A lone valine, ringed by glutamates and an aspartate, sat in the middle of a helical site on dimethylmenaquinone methyltransferase from Gammaproteobacteria. This protein was the target for an 81-residue minibinder. Every structure and binding outcome described here was computed, not measured.

Target sequence: MTQQREQLVELQRQLQQRLAKVQSDLQSLKEADSAEQAQQRENDEVLQDLAAHLQKELLQLHIALEREAQGKYGVCIACGDDIAAPRLKILPFATHCQHCAH

Starting binder: SHLSSREASEIVSLGLSALDAYRKGEKGKAREKIEQAARIFEYAGFSSIAEFLRRKLARVRTPEAMKRVVNALIVVVRYLQ

Predicted starting complex, target first:
């Protein structure tokens, strides 16, 4: 039980909640109202992209939680080098160092 | 992680200022303001959103396209507070 694991679990909860809200709002926006067609398409696009980003982050976060439990938090999955501390500060669930993340 | 009220307000202000600048023909200034908003997202822990905004910004060629980016930015802020 670590401060880092508590941080990751709380972040997971927040991301799950945001994804659920985005997905719910996307269902509401499926209506074919043509009055604001260009803006509606842009809003749909940004929400779809946000959902995809949140899903990717949740997958990485799940992996990061598993690695934390194994004592491997902060170690790049691809090359085995330490992930830089500034990177982990911005992205606590990073599973790859900057060079391998591409 | 969240956007604080201060961060959200600053992002929206930058977006509206960018649109105003773009409409006045100050396109470089407008793009810089959107980049500043993207950096705020990045520092707040939303690097994927910052990247999204940068991709959309790269495609802006008209004031209407800038308006759509700014409106999308405001929409995203609602989900991250």

At the start, binder F52 and A72 rested on that valine, target V46. Binder K56 paired with target E42 and E45, while binder Y79 lay against target K21, V22, L47 and L50 and hydrogen-bonded to target D25. Each candidate carried substitutions in the binder and was compared with the baseline, the best design up to that point.

Our calculations indicated that F46W disfavored complex formation. The loop phenylalanine had leaned on target R18, and the candidate gave no reliable bound model. The larger indole may have been hard to accommodate, and it was dropped.

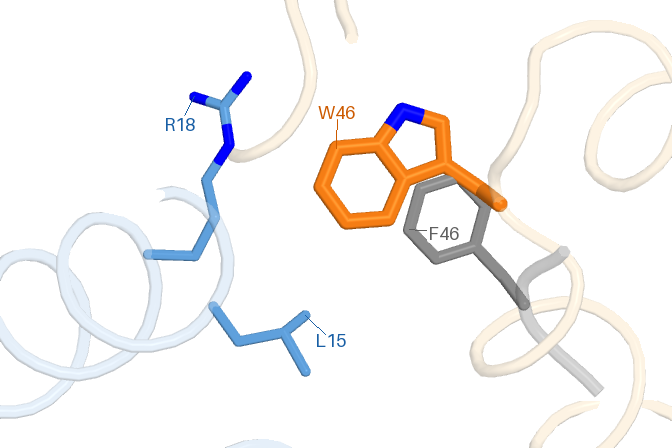
F46W near target L15 and R18, with the old side chain gray, the new one orange and target residues blue. Throughout, dashed lines are the polar contacts of just the one model drawn; only those that persist from model to model count as bonds in the text.

For N71L, in helix 4, predicted affinity was compromised. The asparagine had only grazed target Q39, yet with leucine the binder could not be placed with confidence. So faint a contact did not explain the loss, and asparagine stayed.

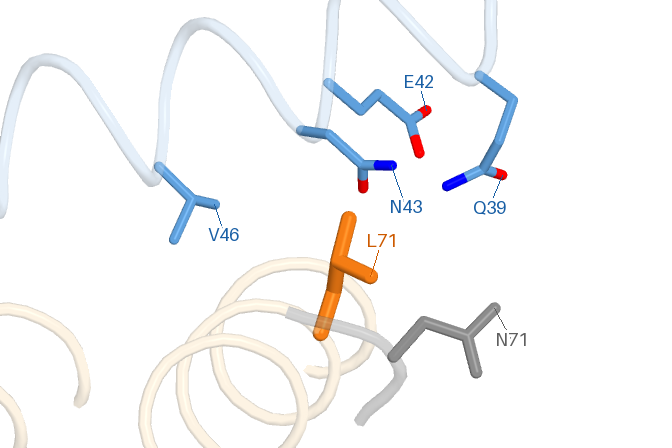
N71L with target Q39, E42, N43 and V46.

Consider L80K, which lowered the expected affinity relative to the baseline. This helix 4 leucine had rested against target R18, whereas the lysine candidate had no dependable pose. A positive charge near arginine was a plausible cause, and leucine was retained.

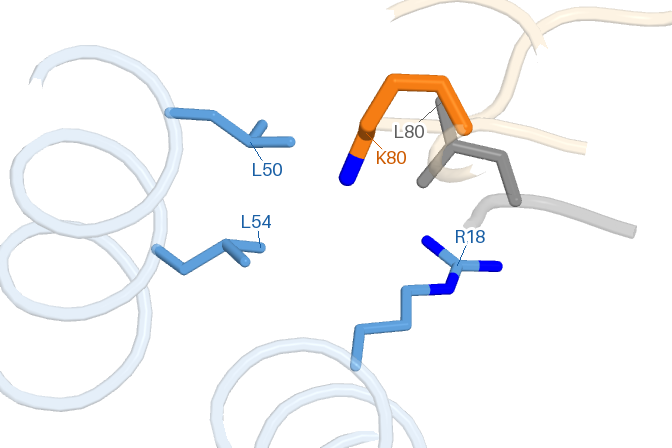
L80K with target R18, L50 and L54.

A72I made an equivalent binder in the predictions. Alanine and isoleucine both reached target V46 from helix 4, so the extra bulk apparently fitted without adding anything useful. The baseline stood.

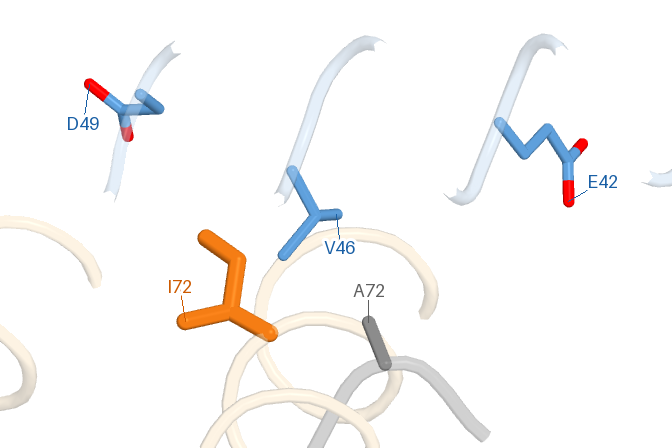
A72I beside target E42, V46 and D49.

In the S48A candidate, modelled binding was far stronger than in the baseline. The helix 3 serine had hydrogen-bonded to target E57, while alanine merely brushed target D49. Elsewhere, binder I49 reached target V46, and binder R55 formed salt bridges with target E45 and D49, although binder F52 left target D49 and binder A72 left target V46. Giving up the hydrogen bond may have let the binder settle into a better position, helped by alanine's preference for helices. This candidate became the baseline.

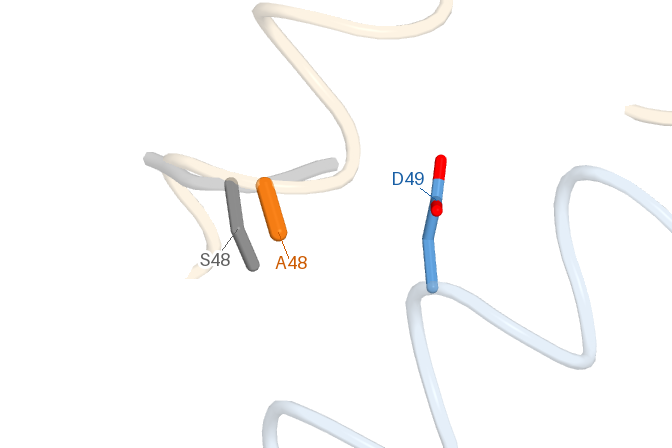
S48A near target D49, with the old binder laid onto the new pose.

The computed reading of F46L/F52H was a probable gain in affinity. Loop residue 46, which by now lay on target H53, kept that contact as leucine. In helix 3, histidine preserved the phenylalanine's packing against target E45 and V46 and added packing and a hydrogen bond to target D49. Binder I49 also reached target D49, while binder R55 lost its bridge to target E45. A polar ring seemed suited to this acidic rim, though neither substitution was tested alone. Both were carried forward.

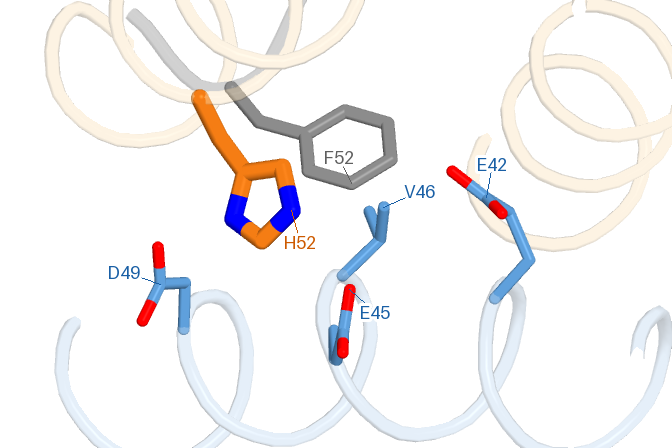
F52H among target E42, E45, V46 and D49.

The calculations found S1R neutral toward complex formation. The terminal serine had hydrogen-bonded to target H53 and E57 and made a backbone hydrogen bond with target R18, which the arginine hardly touched. Such bonds at a presumably mobile chain end appeared to be worth little. Serine remained.

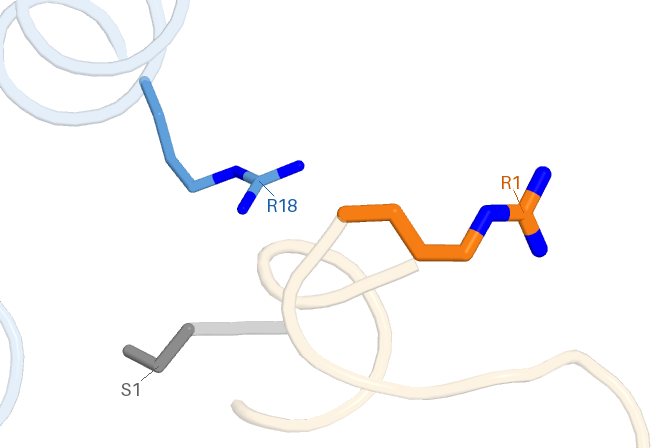
S1R near target R18, with the old binder superimposed on the new pose.

For L46Y/V76Y, predicted affinity was severely compromised. Binder L46 had contacted target H53, and V76 in helix 4 had fitted against target V46 and L50. No credible complex emerged with the tyrosines. Crowding at the valine's nonpolar seat was a reasonable suspicion, but either substitution could have been responsible, and neither was kept.

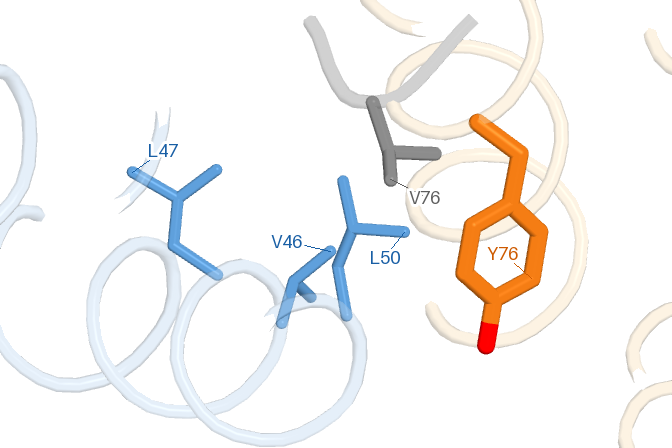
V76Y facing target V46, L47 and L50.

Take L53F, which raised the computed affinity above the baseline. The helix 3 leucine had made no steady contact with the target, whereas phenylalanine reached target V46. Packing was lost between binder K56 and target E42, and between binder A72 and target N43. Fuller burial of the valine presumably outweighed those losses, and F53 joined the baseline.

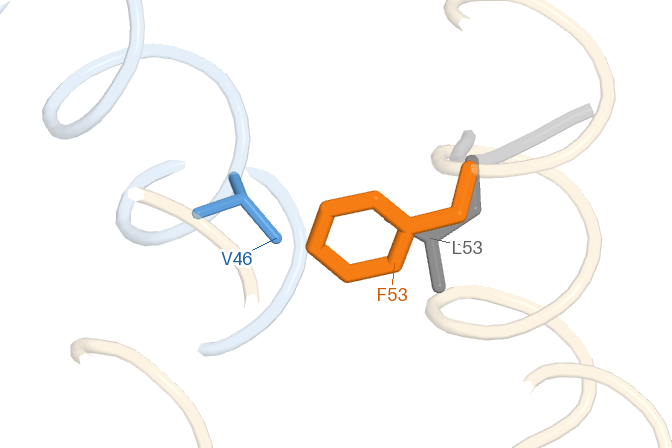
L53F beside target V46.

Relative to that baseline, S5D/H52S was predicted to bind about equally well. Position 5, in helix 1, had no lasting target contact in either form. Serine 52 kept the hydrogen bond to target D49 but lost the ring's packing against target E45 and V46. In possible compensation, binder K56 packed against target E42 and bonded to its backbone, and binder R59 paired with target E45. The pair was not adopted.

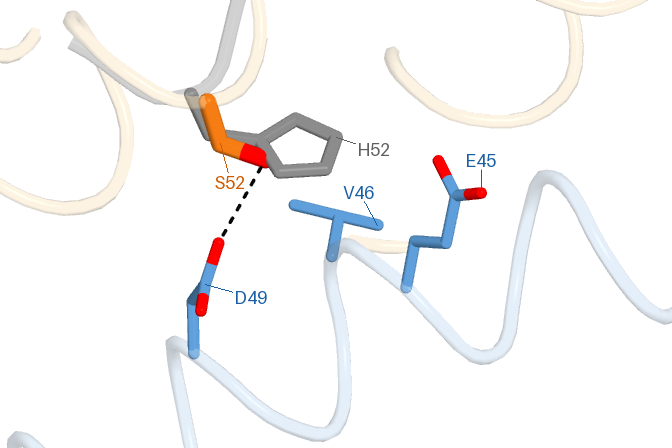
H52S with target E45, V46 and D49.

In the I49W candidate, modelled binding was far weaker. Isoleucine had projected from helix 3 onto target V46, D49 and L50, and tryptophan left no trustworthy pose. The indole was probably too large for this central position, so isoleucine stayed.

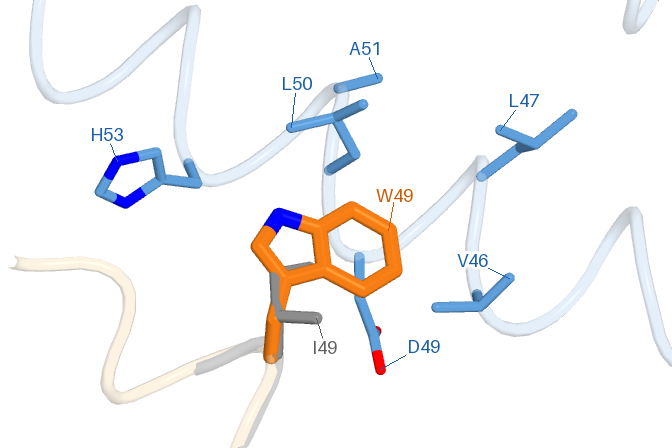
I49W laid onto the earlier design's pose, near target V46, D49, L50 and H53.

The computed verdict on R68G was probably no real difference. The helix 4 arginine had lain along target A38, Q39 and E42 and formed a salt bridge with the glutamate. Glycine kept only the backbone hydrogen bond with target Q39. Target E42 also lost its contact with binder A72, but gained packing from binder K56 and a backbone hydrogen bond with binder V69, which may have evened the balance. The baseline was unchanged.

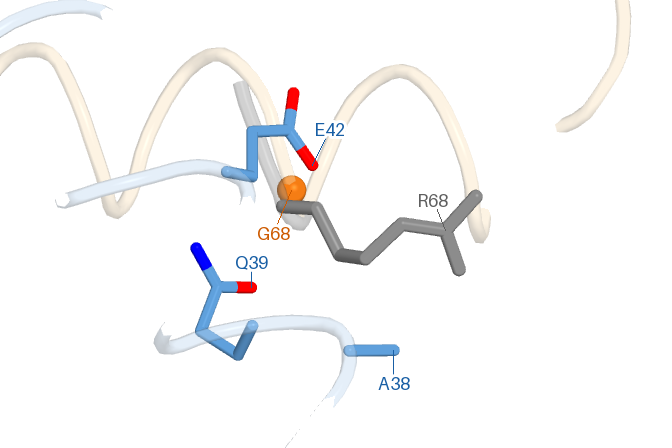
R68G beside target A38, Q39 and E42.

Our calculations showed R55M/R68L to be neutral toward complex formation. Methionine in helix 3 gave up the salt bridge to target D49 and found no steady partner. Leucine preserved the packing and backbone bond of binder R68, but not its bridge to target E42. Both ion pairs seemed dispensable, perhaps because water competed for them. With no gain, the arginines remained.

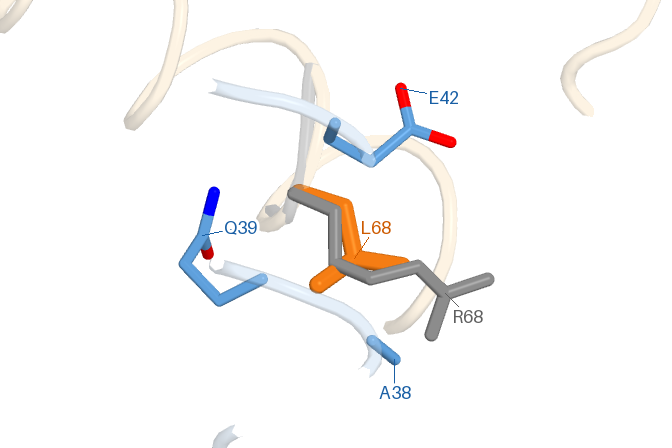
R68L beside target A38, Q39 and E42.

Expected affinity for L46E/L80H was compromised. Glutamate exchanged packing on target H53 for a hydrogen bond, while histidine kept the contact that binder L80 now made with target L50. Binder H2 lost its hold on target R18 and E57, although binder S1 gained a backbone bond with target R18 and binder A48 met target H53. The cost might have come from burying polar groups or from displacing binder H2, and it could not be assigned to one substitution. Both leucines were retained.

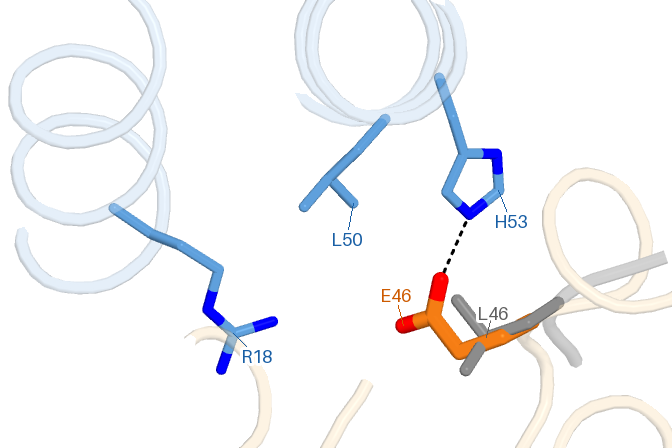
L46E with target R18, L50 and H53.

Consider N71S, which neither raised nor lowered predicted affinity appreciably. In this baseline the asparagine touched and hydrogen-bonded to target Q39, whereas serine only skimmed target Q39 and N43. That bond appeared optional, and the earlier leucine result may have reflected bulk or lost polarity. Asparagine was kept.

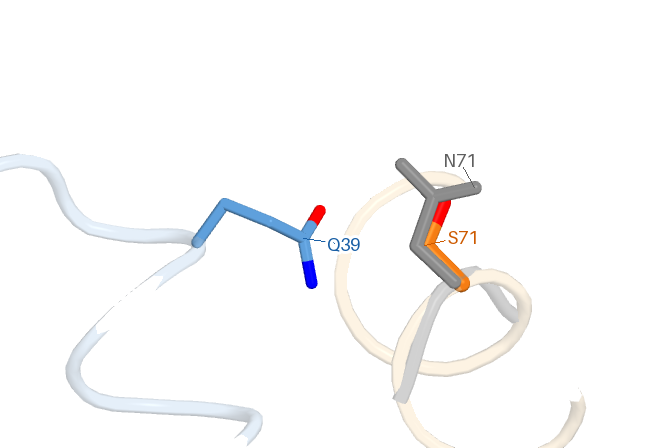
N71S near target Q39.

In the H2Y/I49K candidate, computed binding was far weaker than in the baseline. Tyrosine in the N-terminal loop kept the histidine's packing on target R18 and its hydrogen bond to target E57. It added packing on target L54 and E57 but lost the hydrogen bond to the arginine. Lysine traded the isoleucine's packing on target V46, D49 and L50 for a salt bridge to the aspartate. Binder H52 and R55 lost their polar bonds to that aspartate, and binder L46 left target H53, though some new packing formed around target V46 and D49. A charge in the nonpolar center was the likelier culprit, but it was not tested alone. The candidate was set aside.

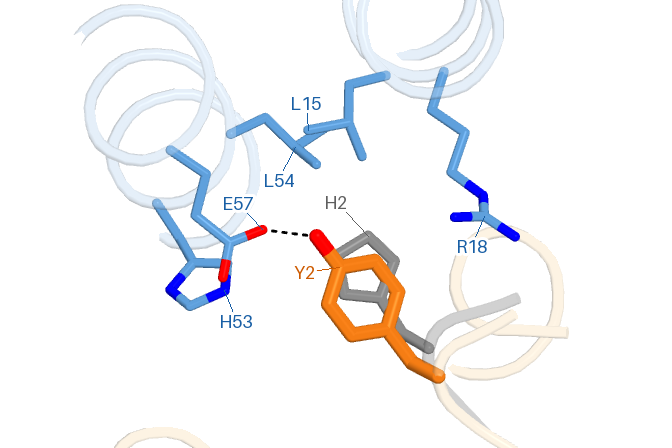
H2Y among target L15, R18, H53, L54 and E57.

The best design overall was F46L/S48A/F52H/L53F, predicted to bind far better than the start and with a confidently modelled interface.

Its sequence: SHLSSREASEIVSLGLSALDAYRKGEKGKAREKIEQAARIFEYAGLSAIAEHFRRKLARVRTPEAMKRVVNALIVVVRYLQ

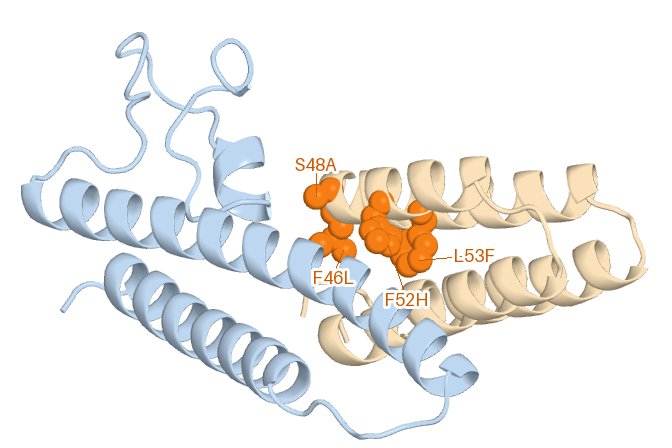
The final complex, with the target pale blue, the binder pale orange and side chains that differ from the start as orange spheres.

The predictions favored close nonpolar cover over target V46 and L50, supplied by binder I49, F53, V76, Y79 and L80, together with alanine in place of serine at binder position 48. They also favored, as a pair, leucine at 46 against target H53 and histidine at 52 bonded to target D49. Around this center, binder K56 met target E42 and E45, binder Y79 bonded to target D25, and binder H2 held target R18 and E57, though none of these was probed alone.

Binder positions 1, 55, 68 and 72 tolerated the changes tried, and 71 accepted a small polar residue. The models argued against tryptophan at 46 or 49, leucine at 71 and lysine at 80. Less certainly, since the evidence came from paired substitutions, they discouraged tyrosine at 76, a charge at 49 and polar replacements for the leucines at 46 and 80.